The starting design is an 83-residue minibinder that lays two helices against a mostly helical patch of a bromo domain-containing protein from Cajanus cajan.

Target: MDRCKKLECWVILKRLMVGRDGWALKQPLVDDKSRSSNKEKISLENIESNLKKLKYSKVDEFANDMRLVFSYALQYPSWSEVHKTARRIKDTFELS

Starting design: SSESESEEERAAAERRFKQKFEIFEEAIEMLEEEEDVSKVRRVLMRIIAMFARDLAREDPKYAREFRRKARKLKKKFIKKKAN

A model of the two together, with the target as the first chain:
């Protein structure tokens, strides 16, 4: 992935982490219902680590991980603050 | 108290402003090795616009101040790279 594209991905990520709503996605809020799953916890901090380790070869891979974080938070009840916050963050992300 | 809560809100907003500007400064450092000055300029302009939009939702005054400070730093960096 090009240096400028990696930089833009990193800035988008940091923007969400330091924003008013970043608290909701810093750590995956519990979704370990499947104890036999090899499901990895994913959070914005994990995605930042992946960027630093050059684990993404394409912007789409970064975007898919971001959307995975949003999808986990959106599994919370629609009236919960976690769900409402994740909706706002997702909307902000998709506009960028 | 109400005054204490207002001070916390103000401090939090200033902290978010500072964090965004620190991210912008770090972005500039990451572009030290980039040789394409036009590409650098376009990327920094996009970053400034993005953060200014976020800050405008909090208070348009923060957006104006961020643009002023960030554009000044961008101009200085671009001038240095062009030399």
């Amino acid at each position: 992935m090009d240096r400028c594209k990696k930089l833009e991905c990193w800035v988008i990520l940091k923007r969400l982490m330091v924003g008013r709503d970043g608290w909701a996605l810093k750590q995956p809020l519990v979704d370990d219902k499947s104890r036999s799953s090899n499901k990895e916890k994913i959070s914005l901090e994990n995605i930042e680590s992946n960027l630093k380790k050059l684990k993404y070869s394409k912007v789409d891979e970064f975007a898919n991980d971001m959307r995975l974080v949003f999808s986990y938070a959106l599994q919370y009840p629609s009236w919960s603050e976690v769900h409402k916050t994740a909706r706002r963050i997702k909307d902000t992300f998709e506009l960028s | 108290s109400s005054e204490s809560e207002s001070e916390e809100e103000r401090a939090a907003a200033e902290r978010r402003f500072k964090q965004k500007f620190e991210i912008f400064e770090e972005a500039i450092e990451m572009l030290e090795e980039e040789e394409d000055v036009s590409k650098v300029r376009r990327v920094l302009m996009r970053i400034i616009a993005m953060f200014a939009r976020d800050l405008a939702r909090e208070d348009p005054k923060y957006a104006r101040e961020f643009r002023r400070k960030a554009r000044k730093l961008k101009k200085k960096f671009i001038k240095k790279k062009a030399n």

All structures and outcomes here are computed, not measured in an experiment. Target residues are always marked as such; the rest belong to the binder. Each step alters the baseline, the best design so far, and its substitutions carry forward only if they improve on it.

## Step 1

Problem: Met30 rests on target Leu7 and Trp10, Leu31 on target Leu7, and Lys39 touches target Cys4 while salt-bridging target Asp2. How would p.Met30Ala, p.Leu31Ala and p.Lys39Phe change the interaction?

Solution: They are predicted to weaken it greatly. Both alanines only graze target Leu7, and Phe39 keeps just target Cys4. Lost hydrophobic cover probably contributes, though no substitution is tested alone.

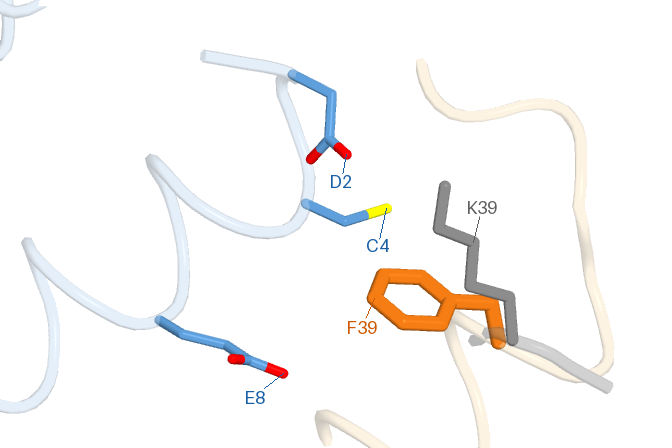
The p.Lys39Phe site, with the old side chain gray, the new one orange, and target Asp2, Cys4 and Glu8 blue. Only one of the repeated predictions is pictured each time, with dashes for its possible hydrogen bonds; the discussion ignores those that don't recur across predictions.

## Step 2

Problem: Arg57 sits near the similarly charged target Arg15. If p.Arg57Met were the only difference, would binding remain the same?

Solution: Yes, predicted binding is about the same. Met57 makes no lasting target contact, so the repulsion it removes is probably minor.

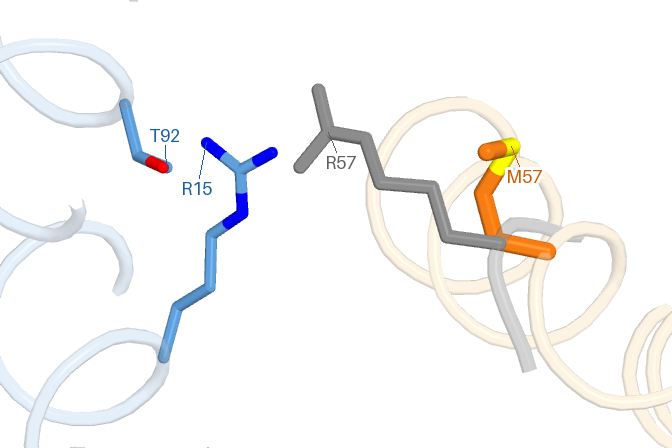
The p.Arg57Met site with target Arg15 and Thr92.

## Step 3

Problem: Glu26 lies against target Trp10. Would you keep p.Glu26Met or drop it?

Solution: Either way; modelled binding hardly shifts, and the baseline stays. Met26 meets the same ring, apparently gaining nothing from being more hydrophobic.

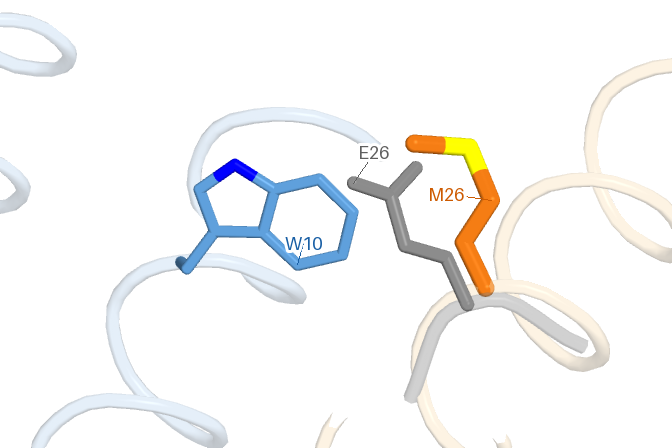
The p.Glu26Met site with target Trp10.

## Step 4

Problem: Lys20 grazes target Val18, Val43 touches target Cys4 and Glu8, and Arg46 salt-bridges that glutamate. If the baseline acquires p.Lys20Glu, p.Val43Phe and p.Arg46Phe, which way would binding move?

Solution: Sharply downward, the prediction says. Glu20 pairs with target Arg15 and Phe43 meets target Leu7 and Glu8, but Phe46 finds no stable partner and Ile47 leaves target Val11. The broken bridge and added bulk may outweigh the new pairing.

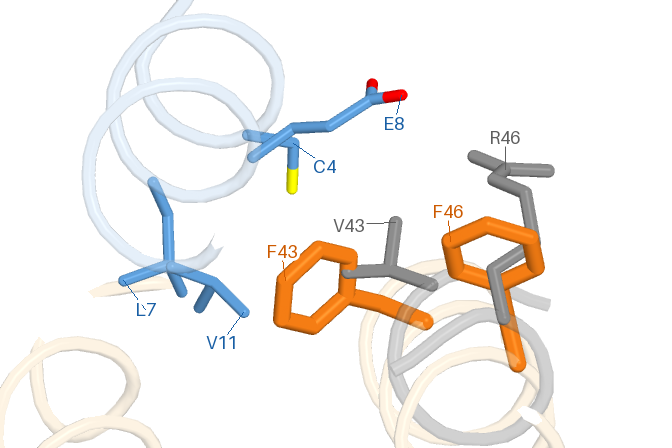
The p.Val43Phe and p.Arg46Phe sites with target Cys4, Leu7, Glu8 and Val11.

## Step 5

Problem: Gln19 touches target Val18, Glu33 brushes target Arg3, and Asp54 salt-bridges target Arg15. How would p.Gln19Met, p.Glu33Asp and p.Asp54Tyr change the interaction?

Solution: It is expected to weaken greatly. Met19 and Asp33 keep similar contacts, while Tyr54 lies against target Arg15 and hydrogen-bonds to it. That neutral bond may be a poor replacement for a charge pair.

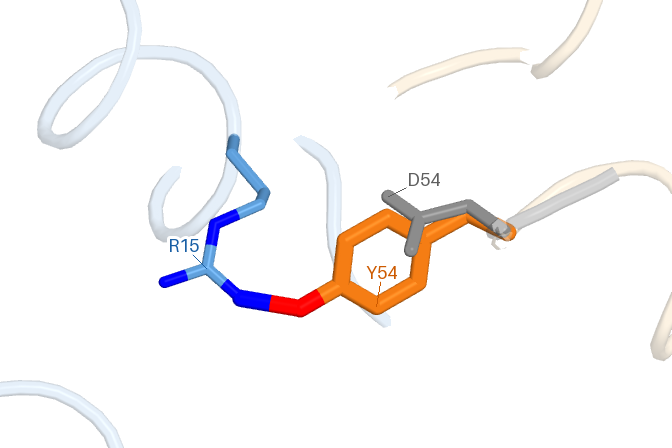
The p.Asp54Tyr site with target Arg15, the old binder overlaid on the new pose.

## Step 6

Problem: Ala27 sits against target Leu7, Glu33 brushes target Arg3, and Asp54 pairs with target Arg15. With p.Ala27Gln, p.Glu33Asp and p.Asp54Gly, would binding remain the same?

Solution: No, predicted binding falls steeply. The binder cannot be placed reliably, so its new contacts are unknown. Glutamine might crowd target Leu7, while glycine removes a charge and could loosen the second helix.

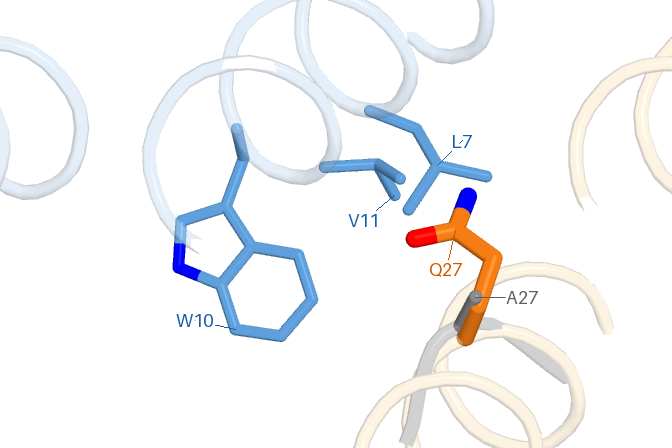
The p.Ala27Gln site with target Leu7, Trp10 and Val11, the variant overlaid on the earlier pose.

## Step 7

Problem: Glu26 touches target Trp10, Asp54 pairs with target Arg15, and Glu58 has no regular target partner. Would you keep a variant with p.Glu26Asp, p.Asp54Ala and p.Glu58His?

Solution: Drop it; computed binding suffers badly. Asp26 still reaches target Trp10, while neither Ala54 nor His58 holds a target contact. The missing salt bridge is the likeliest cause.

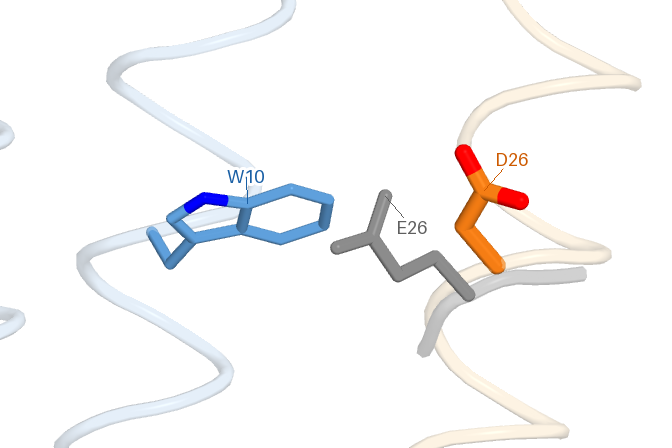
The p.Glu26Asp site with target Trp10.

## Step 8

Problem: Asp54, on the second helix, offers its negative charge to target Arg15. Which direction would binding move with p.Asp54Lys alone?

Solution: Far downward, by prediction. Lys54 puts a positive charge beside that arginine, presumably turning attraction into repulsion. This isolates position 54, and a need for an acid there also fits the tyrosine, glycine and alanine variants.

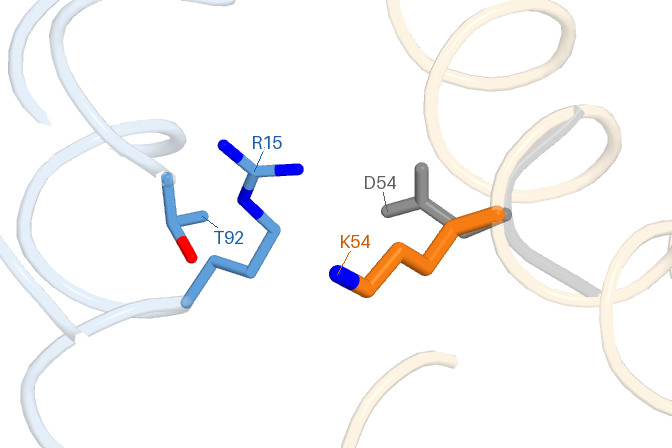
The p.Asp54Lys site with target Arg15 and Thr92, the old binder overlaid on the new pose.

## Step 9

Problem: Lys39 contacts target Asp2 and Cys4, Val43 target Cys4 and Glu8, and Phe51 target Val11 and Arg15. How would p.Lys39Phe, p.Val43Trp and p.Phe51Glu change the interaction?

Solution: They are predicted to weaken it. Both new rings reach target Leu7, which Ala27 and Met30 lose. Glu51 salt-bridges target Arg15 but gives up target Val11. The rings may displace existing packing rather than add to it.

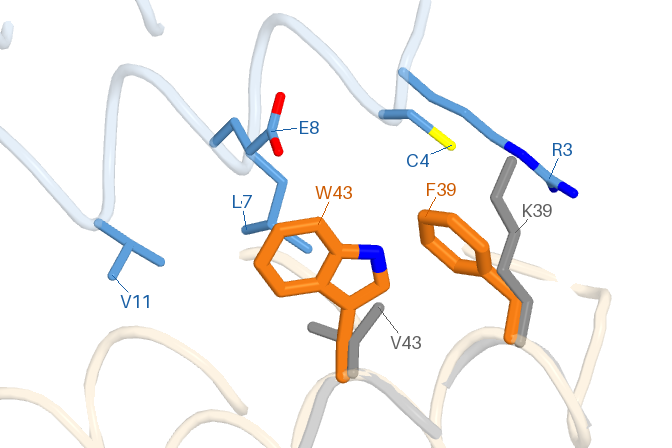
The p.Val43Trp and p.Lys39Phe sites with target Arg3, Cys4, Leu7 and Glu8, the old binder overlaid on the new pose.

## Step 10

Problem: Lys20 only skims target Val18. If p.Lys20Arg were the sole change, would binding remain the same?

Solution: Yes, roughly, as modelled. Arg20 skims target Val18 and Gly19; keeping the same charge at the interface's edge probably changes little.

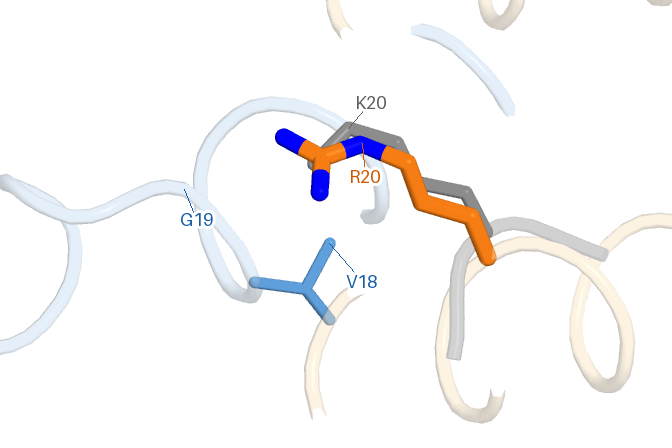
The p.Lys20Arg site with target Val18 and Gly19.

## Step 11

Problem: Glu34, in the loop between the helices, salt-bridges target Arg3 and touches target Cys4. Would you keep p.Glu34Ile or drop it?

Solution: Keep it; predicted binding improves, making this the baseline. Ile34 nestles against both residues, and Glu33 takes over the bridge. The loop seems to gain hydrophobic packing without sacrificing its charge pair.

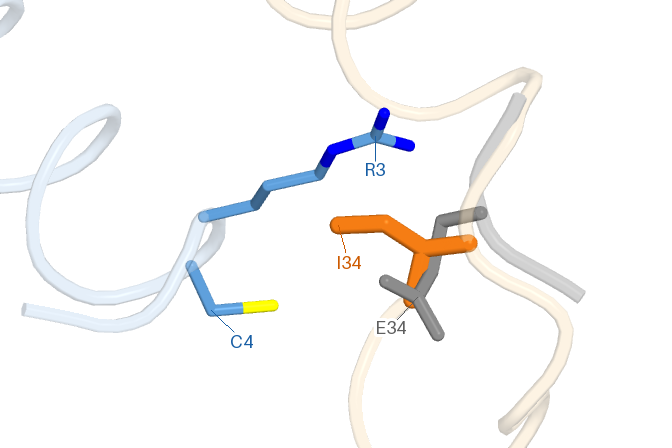
The p.Glu34Ile site with target Arg3 and Cys4.

## Step 12

Problem: Arg16 touches the like-charged target Arg20, Glu26 target Trp10, and Met50 target Val11 and Arg15. Where would p.Arg16Asn, p.Glu26Asp and p.Met50Phe move binding?

Solution: Downward, in the prediction. Asn16 disengages, Asp26 keeps its contact, and Phe50 adds target Ile12. Elsewhere, Ile34, Lys39 and Val43 lose target Cys4, Asp2 and Glu8 respectively, suggesting a less favorable seating.

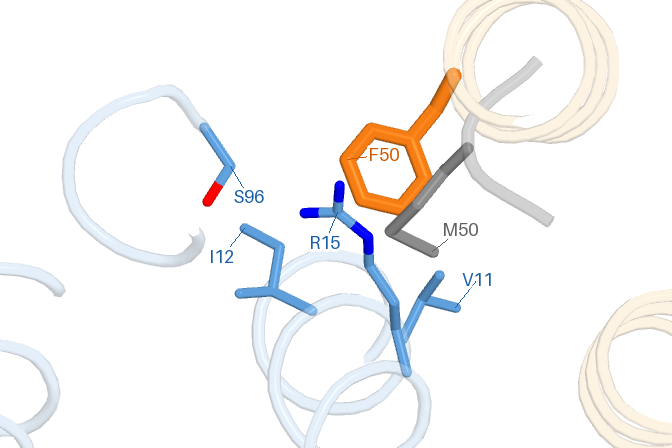
The p.Met50Phe site with target Val11, Ile12 and Arg15.

## Step 13

Problem: Gln19 touches target Val18, Ile23 spans target Trp10, Lys14 and Val18, and Leu31 meets target Leu7. How would p.Gln19Arg, p.Ile23His and p.Leu31Ile change the interaction?

Solution: The modelled interaction is much weaker. Arg19 and Ile31 keep their partners, but His23 loses target Trp10 and Ala27 leaves target Leu7. Polar histidine may suit this hydrophobic stretch poorly, though the other substitutions could share the blame.

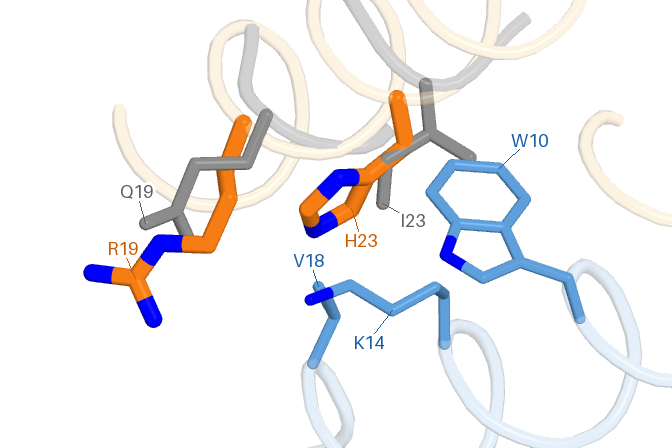
The p.Ile23His and p.Gln19Arg sites with target Trp10, Lys14 and Val18.

## Step 14

Problem: Gln19, on the first helix, rests against target Val18. With only p.Gln19Phe, would binding remain the same?

Solution: No, it is predicted to drop sharply. Phe19 still rests on that valine, so the contacts do not explain the loss.

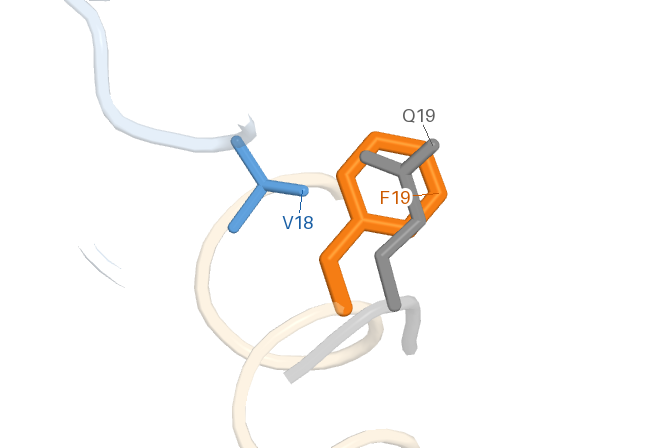
The p.Gln19Phe site with target Val18.

## Step 15

Problem: Met30 covers target Leu7 and Trp10, Glu33 pairs with target Arg3, and Val43 touches target Cys4 and Glu8. Would you keep a variant with p.Met30Glu, p.Glu33Asp and p.Val43Ile?

Solution: Either way; expected binding is about level, so the baseline stays. Glu30 trades target Trp10 for a salt bridge and a backbone hydrogen bond with target Arg3, while Asp33 and Ile43 retain their partners. Gains and losses may cancel.

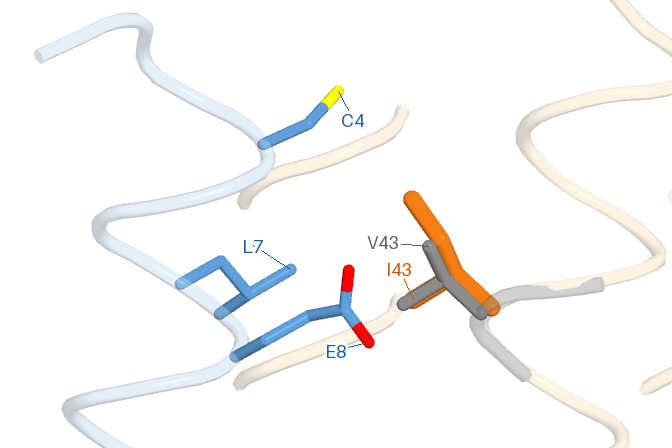
The p.Val43Ile site with target Cys4, Leu7 and Glu8.

## Step 16

Problem: Glu26 touches target Trp10, Met30 target Leu7 and Trp10, and Val43 target Cys4 and Glu8. If the baseline acquires p.Glu26Gln, p.Met30Tyr and p.Val43Ile, which way would binding move?

Solution: Upward, by prediction, and all three carry forward. Tyr30 lies on target Arg3 and Leu7 and hydrogen-bonds to the arginine's backbone. Gln26 and Ile43 keep their partners, while Lys39 loses target Asp2 and Met50 loses target Val11. Tyrosine's ring and hydroxyl plausibly help, but its contribution is not isolated.

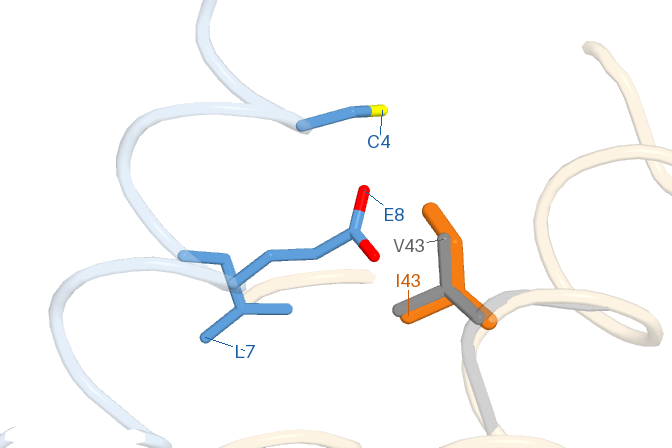
The p.Val43Ile site in this variant, with target Cys4, Leu7 and Glu8.

## What does this target want?

The best design carries p.Glu26Gln, p.Met30Tyr, p.Glu34Ile and p.Val43Ile. Its interface is confidently modelled, and its predicted binding is far better than the starting design's.

Final design: SSESESEEERAAAERRFKQKFEIFEQAIEYLEEIEDVSKVRRILMRIIAMFARDLAREDPKYAREFRRKARKLKKKFIKKKAN

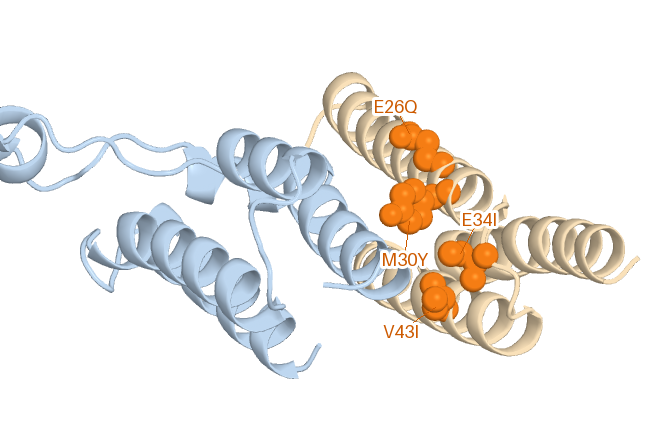
The final complex, with the target pale blue, the binder pale orange, and side chains that differ from the start as orange spheres.

The predictions favor a hydrophobic center: Ile23 across target Trp10, Lys14 and Val18, small Ala27 and Leu31 against target Leu7, and Ile47 and Phe51 over target Val11. Near target Arg3 and Cys4, they favor isoleucine at 34 and, as a set with Gln26, tyrosine at 30 and isoleucine at 43.

Around that center they favor complementary charges, most clearly Asp54 against target Arg15. The best design also pairs Glu33 with target Arg3 and Arg46 with target Glu8. Positions 20, 26 and 57 tolerate the single substitutions tried, without benefit.

The clearest things to avoid are lysine at 54 and phenylalanine at 19, and every variant that replaces Asp54 or Gln19 is predicted to bind far worse. Grouped substitutions also argue, less firmly, against aromatic bulk at 43, histidine at 23, and trimming the side chains around target Leu7 to alanine.